User: How can a small helical binder cover exposed hydrophobic side chains while also accommodating the arginines and lysine around them? That is the problem posed by this site on a DUF2384 domain-containing protein from an unclassified Sphingomonas.

Target: MSNQALLRDFAPAALRAFWRIANRWKINEQQQMLVLGINDWAILQTWRSGDVEYLPNETTIRLSHVFGIFKAINTLLRKPGAADDWLWKSNEAPFLSGQSAMQKMLSGRLGDLEEVRRYLDSELGS

Starting 64-residue minibinder: EDEDEDEDEDETEEERERRRKYEKLLKKAKKAAEKLVDGIDNGDNVISDEAFDAIDEFVKFAQQ

Folding the sequences together gives this model.
């Protein structure tokens, strides 16, 4: 089994998960680009069609944070819709200072995704 | 030292070990991503700690 085959299999599966999460979170395609760290609409459309061989390293890191955020918030808040609602509500946690977690996640900065992920992991009590 | 017993291997031992670990972690991360997709499609928001750790470990390894 070649490295190319494994890379091709991971990238499409990761993006399929992301499209589902993005739909749950109700973020539009421009917001999806900010989260993925891409600035070319044609790249997004190509990936949404399933035509992807591998992801840029930064996009892979961003996706790991997205999956971690999704896992953490749905573990903390089990009531239907509560996890998704929490991400959009304004929040007085110091690192958010009245913004929502989603506003921070949509900044386009990798470090902001990481901060949200770290906050939620801390809330899990690990 | 152009000549070595393992002429088919231009990599150092460290490079070979890294490549093997990369392949192993990537295979696990792919399976974890597939389980996440299946979970969401089935109305479950559950990703096991083991599955998520596989993705996380791969991504951390790939950064180094």

Reply: The binder lays its second and third helices, and the loop between them, across target F10, F67 and F70, with target R20, R24, K71 and R117 nearby. All structures and binding effects here are model predictions, not experimental findings.

User: What does L26R+N45L do? Binder L26 rests on target L6, L7 and F10, while loop residue N45 hydrogen-bonds to target R24 and touches F70 and N74.

Reply: Computed binding goes up, and this becomes the best design so far. R26 only grazes target R8, D9 and F10. L45 loses the hydrogen bond but lies against the same residues as before. Leucine may suit the aromatic ring better, though neither edit can be credited separately.

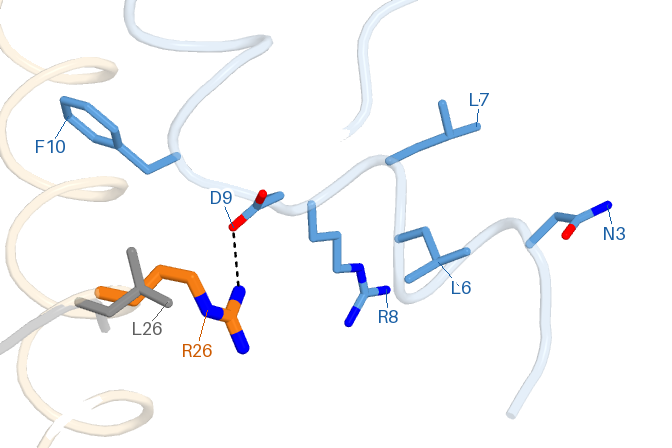
L26R near target L6, L7, R8, D9 and F10, with the old side chain gray, the new one orange and target residues blue. Dashes in these pictures mark polar contacts in a single prediction; the discussion ignores those that don't recur across predictions.

User: Building on that, what about I40R+L45F? In the second helix, I40 contacts target R20, I21 and F70, and L45 covers target R24, F70 and N74.

Reply: The variant is far less likely to bind, by the model. R40 makes only a backbone hydrogen bond with target R20, and F45 moves onto the patch I40 held. A positive charge beside target arginines may be costly, but the edits are confounded.

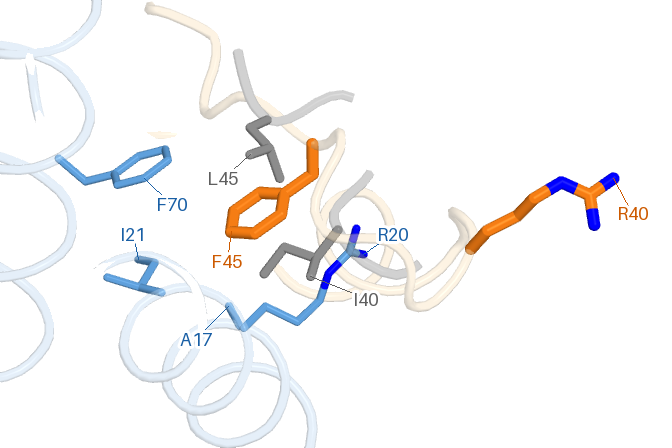
I40R+L45F by target R20, I21 and F70, with the old binder laid onto the new pose.

User: And R26K+V59N? R26 skims target R8, D9 and F10, while V59, in the third helix, sits against target T60, I61 and S64.

Reply: Computed binding drops sharply, and no reliable pose emerges. Since lysine preserves the charge, I suspect the polar amide replacing a packed valine, but that is only an inference.

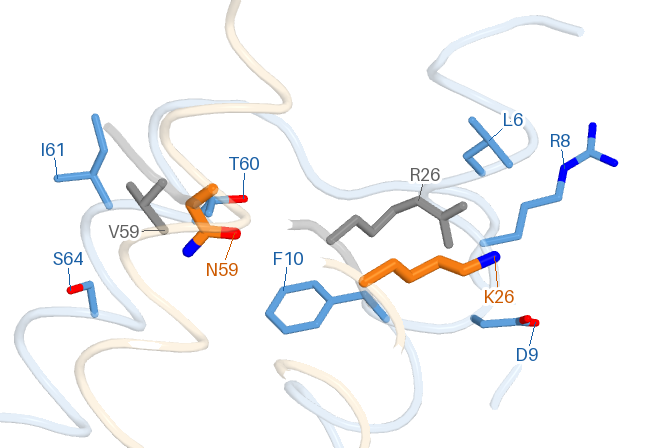
R26K+V59N with target R8, D9, F10, T60, I61 and S64.

User: Does D6E matter? Binder D6, in the first helix, has no lasting contact with the target.

Reply: Computed binding is essentially unchanged, and the edit is not kept. E6 also stays clear of the target, so the extra methylene has nothing there to act on.

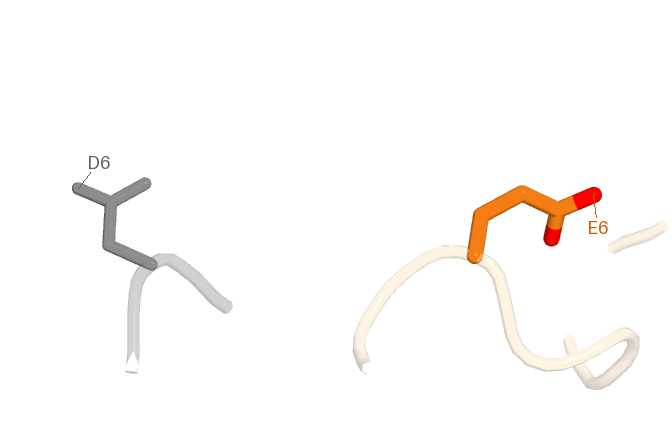
D6E with the old binder laid onto the new pose and no target residue close enough to draw.

User: How about A29S, where the second-helix alanine touches target F10?

Reply: This is expected to be a weaker binder. S29 still meets the ring, but binder K30 loses its contact with it. A hydroxyl probably pays to shed water against this nonpolar surface, and serine favors helices less than alanine.

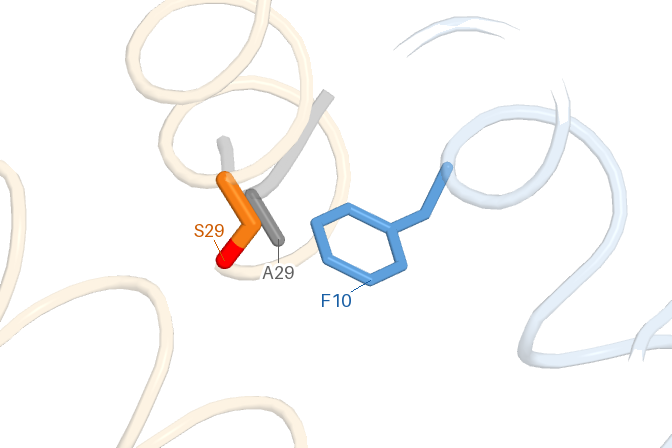
A29S beside target F10.

User: L36, in the same helix, lies on target A17, F67 and F70. What happens with L36I?

Reply: The model rates it more likely to bind, making it the best design so far. I36 keeps target A17 and F67, binder F52 picks up target F70, and binder R26 hydrogen-bonds to the backbone of target L6. Moving the side-chain branch may let the neighbors settle better.

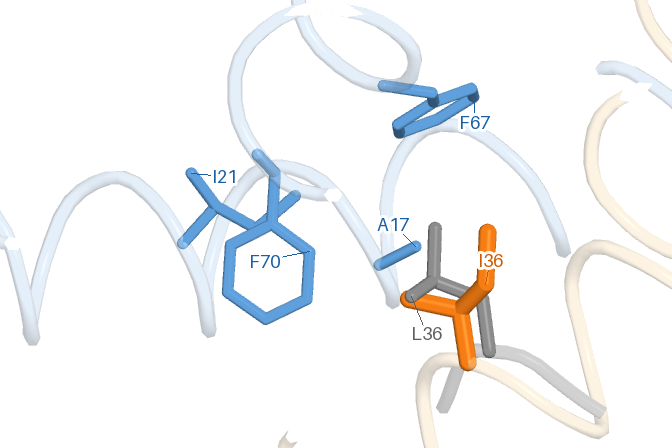
L36I among target A17, I21, F67 and F70.

User: With I36 in place, what does A33M do? That second-helix alanine contacts target A13.

Reply: Computed binding goes down. M33 reaches target F10, A13, A14 and F67, but binder F52 slips off target F70. The longer chain probably crowds a close fit, despite touching more.

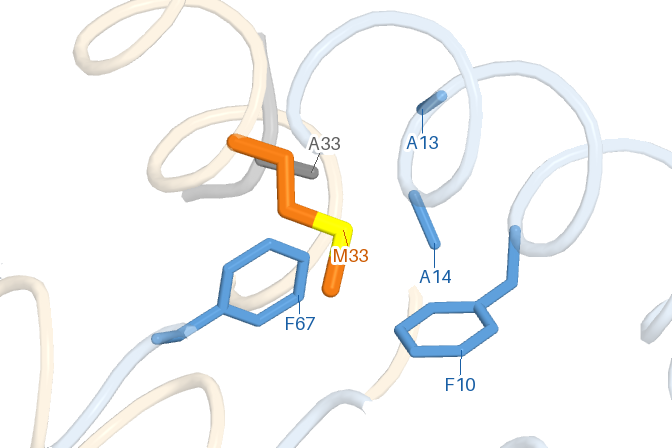
A33M with target F10, A13, A14 and F67.

User: What about L45F alone, replacing the loop leucine on target R24, F70 and N74?

Reply: By the model, it is less likely to bind. F45 touches the same residues, but neighboring binder V46 loses target R78. The rigid ring may distort how the loop lies.

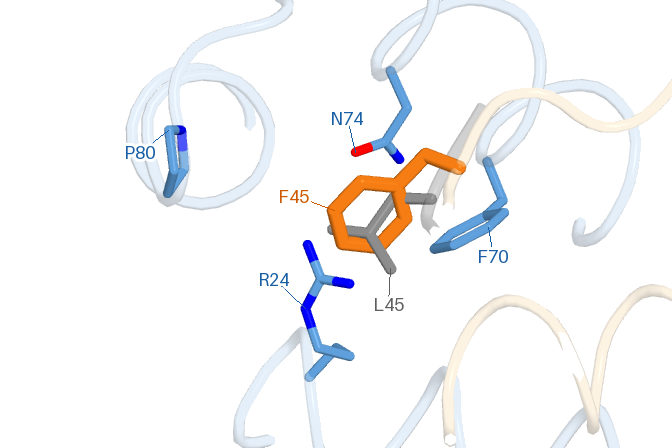
L45F near target R24, F70 and N74.

User: And L45G, at that same leucine?

Reply: The expected result is a much weaker binder. G45 hardly reaches target R24, the pose shifts, and salt bridges from binder E34 to target R16 and binder D49 to target K71 disappear. Leucine seems to anchor the loop, whereas glycine removes packing and adds flexibility.

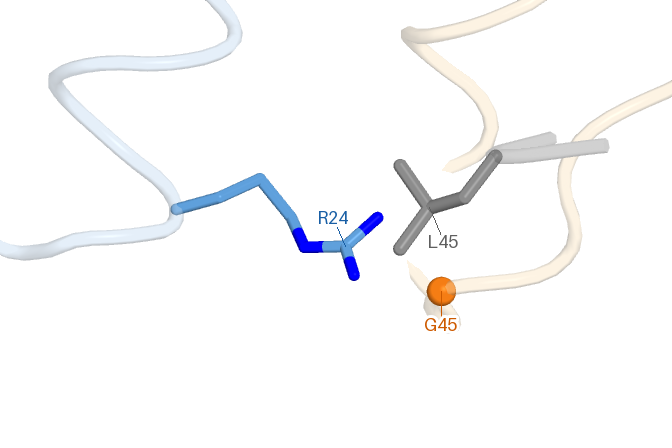
L45G near target R24, with the old binder laid onto the new pose.

User: Returning to the alanine facing target A13, how does A33F fare?

Reply: Computed binding falls steeply. F33 reaches the same residues methionine did, while binder I55 loses target F67 and binder E34 loses its salt bridge to target R16. Both substitutions suggest that bulk here props the helices apart.

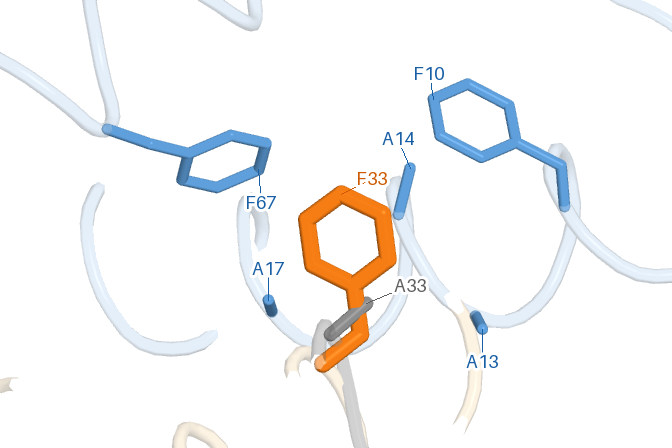
A33F among target F10, A13, A14 and F67.

User: D49, in the third helix, forms a salt bridge with target K71. What does D49F give?

Reply: A weaker binder is expected. F49 lies against the lysine but cannot pair with its charge, and binder L45 comes off target F70 and N74. The salt bridge may help hold the adjoining loop down.

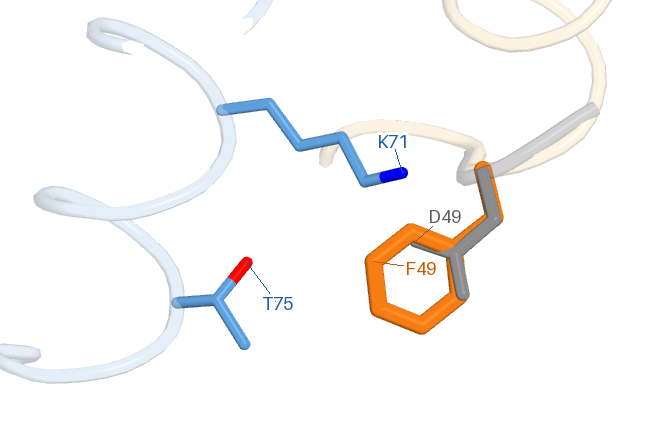
D49F near target K71 and T75.

User: What about I55W? This third-helix isoleucine rests on target F67.

Reply: Binding becomes far less likely, by the model. W55 spreads over target F10, A14, S64 and F67, while binder R26 loses a salt bridge with target D9 and binder F52 leaves target F70. The indole is probably too large for this space.

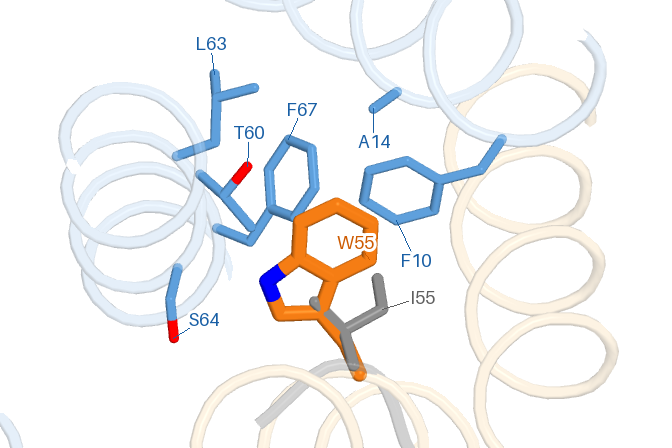
I55W with target F10, A14, S64 and F67.

User: Near the binder's C-terminus, Q63 touches target I61. How does Q63F do?

Reply: Computed binding stays about level, so Q63 remains. F63 contacts target N57, T60 and I61, but binder V59 loses target T60. The gain and loss may cancel.

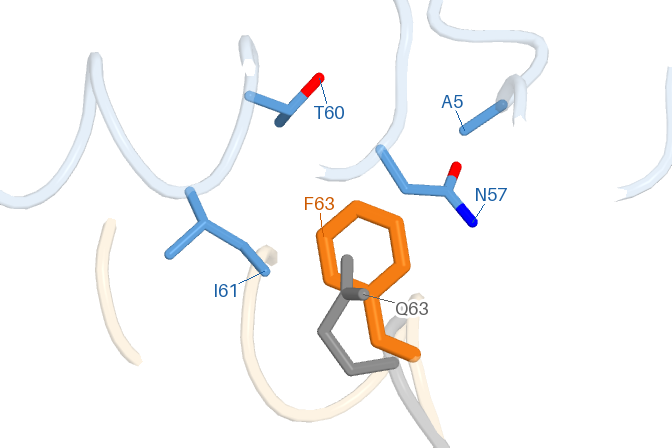
Q63F beside target N57, T60 and I61.

User: And A62L next door, where the alanine makes no consistent target contact?

Reply: This variant is expected to be a stronger binder and becomes the best design so far. L62 reaches target L7, plausibly covering nonpolar surface that alanine leaves open. Binder Y22 now hydrogen-bonds to the backbone of target L6 in place of R26, and binder E23 pairs with target R8, although binder D56 loses its salt bridge to target R117.

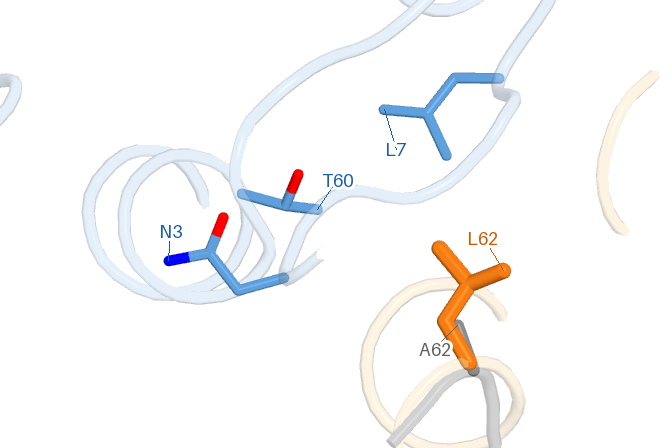
A62L near target N3, L7 and T60.

User: Carrying L62 forward, what about I40Q+Q63L? I40 lies against target R20 and F70, and Q63 against target I61.

Reply: Computed binding goes down a long way. L63 keeps target I61, but Q40 only brushes target R20 and no longer meets F70. Given that position 63 tolerates phenylalanine, losing the isoleucine is the likelier cause, though it is not isolated.

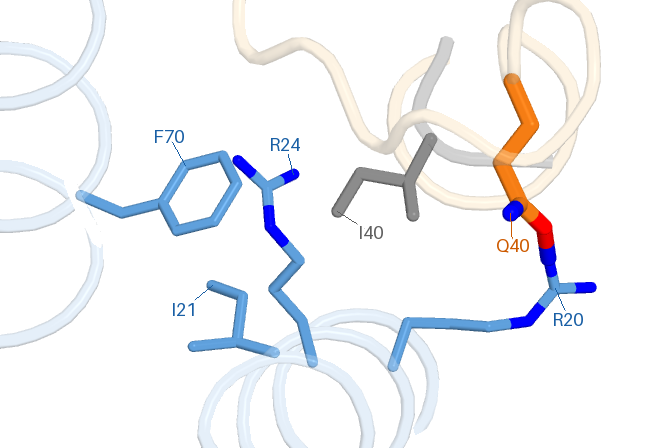
I40Q with target R20, I21, R24 and F70.

User: F52, in the third helix, covers target F67, G68, K71 and R117. What follows from F52E?

Reply: It is about equally likely to bind, by the model, and is not kept. E52 gives up target F67 and G68 but forms salt bridges with K71 and R117, while approaching the like-charged target D121. Charge pairing apparently makes up for the lost aromatic packing.

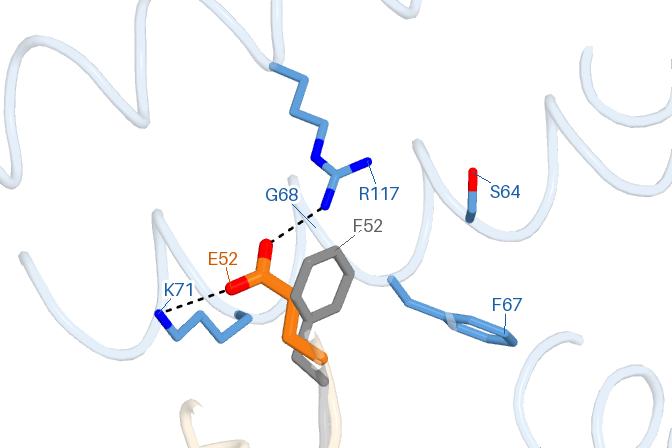
F52E among target F67, G68, K71 and R117.

User: How does I36E+V59I turn out? I36 now touches target A17, and V59 meets target T60, I61 and S64.

Reply: The model makes binding much less likely and cannot place the binder with confidence. Burying a carboxylate on a nonpolar patch is a plausible cause, but the larger residue at 59 could also contribute.

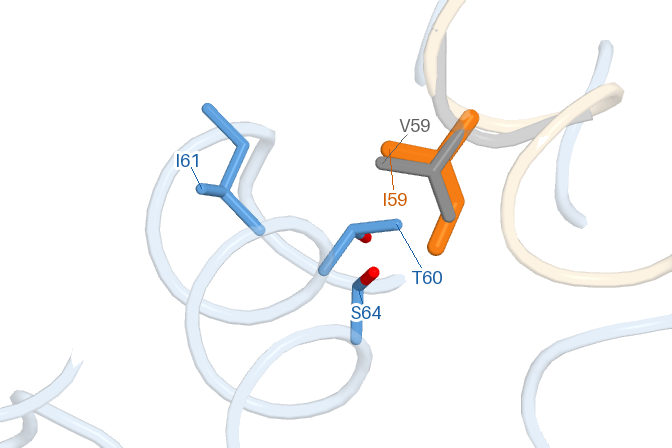
V59I by target T60, I61 and S64.

User: What does A29Y do at the alanine against target F10?

Reply: It is expected to be a far weaker binder. Y29 contacts target F10 and A14, while binder E23 and R26 both lose target R8. Taken with the serine result, this suggests the position needs to be both small and nonpolar.

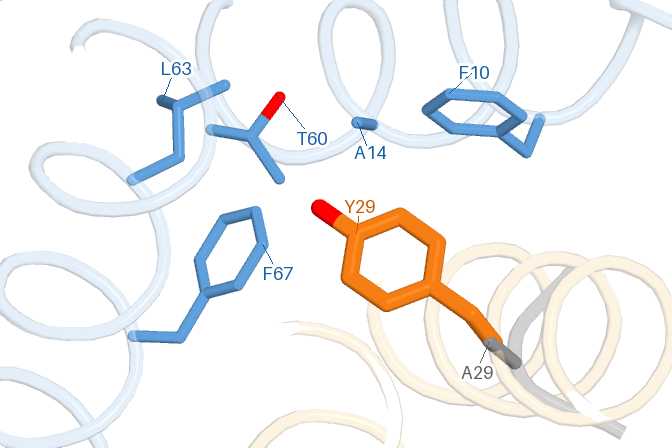
A29Y near target F10, A14 and F67.

User: And D56N? This third-helix aspartate is only just within reach of target R117.

Reply: Computed binding hardly moves, and D56 stays. N56 is equally marginal, so the charge probably contributes little in this pose.

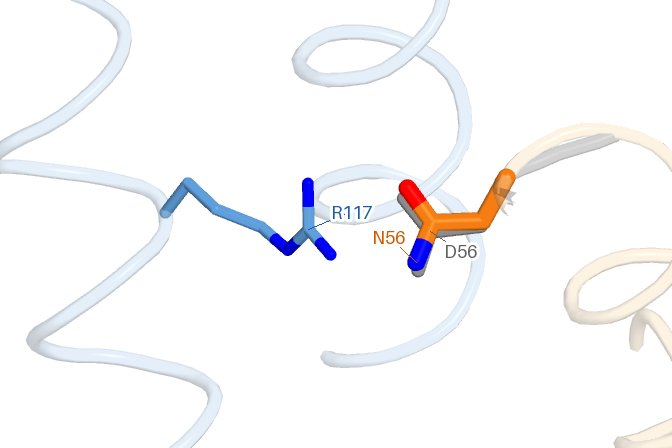
D56N beside target R117.

User: Which design comes out best overall?

Reply: The one carrying L26R+L36I+N45L+A62L. It has a confidently modelled interface and is expected to be a much stronger binder than the start.

Final sequence: EDEDEDEDEDETEEERERRRKYEKLRKKAKKAAEKIVDGIDNGDLVISDEAFDAIDEFVKFLQQ

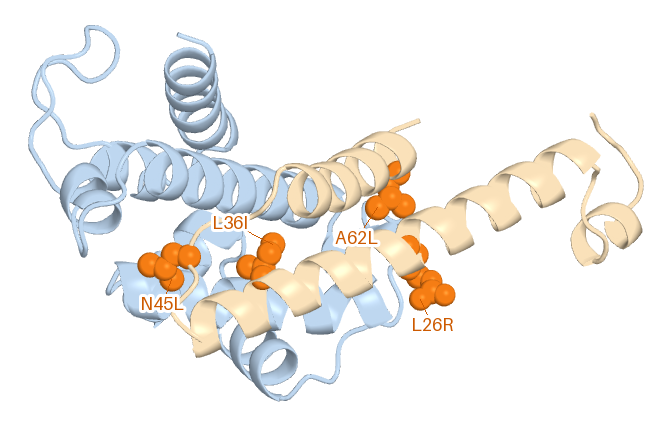
The final complex, with the target pale blue, the binder pale orange and the side chains that differ from the start as orange spheres.

User: So what does this target want from a binder?

Reply: The predictions favor a close-fitting nonpolar center. Alanine suits binder positions 29 and 33, opposite target F10 and A13. Medium aliphatic side chains suit the surrounding positions: isoleucine at 36 against target A17 and at 55 against F10 and F67, and leucine at 45 over F70 and at 62 on L7. Binder I40 and V59 also look worth keeping, though that evidence comes only from paired edits.

Around the edge, the predictions favor aspartate at 49 facing target K71, and the final model also pairs binder E23, R26, E34 and D41 with target R8, D9, R16 and R20, respectively. Position 52 accepts either phenylalanine or glutamate, and positions 6, 56 and 63 tolerate the single edits tried.

The things to avoid are bulk at 29, 33 and 55, serine at 29, a ring or glycine at 45, and probably polar side chains at 36, 40 and 59. Touching more of the target often lowers predicted binding when it comes at the expense of the neighbors' fit.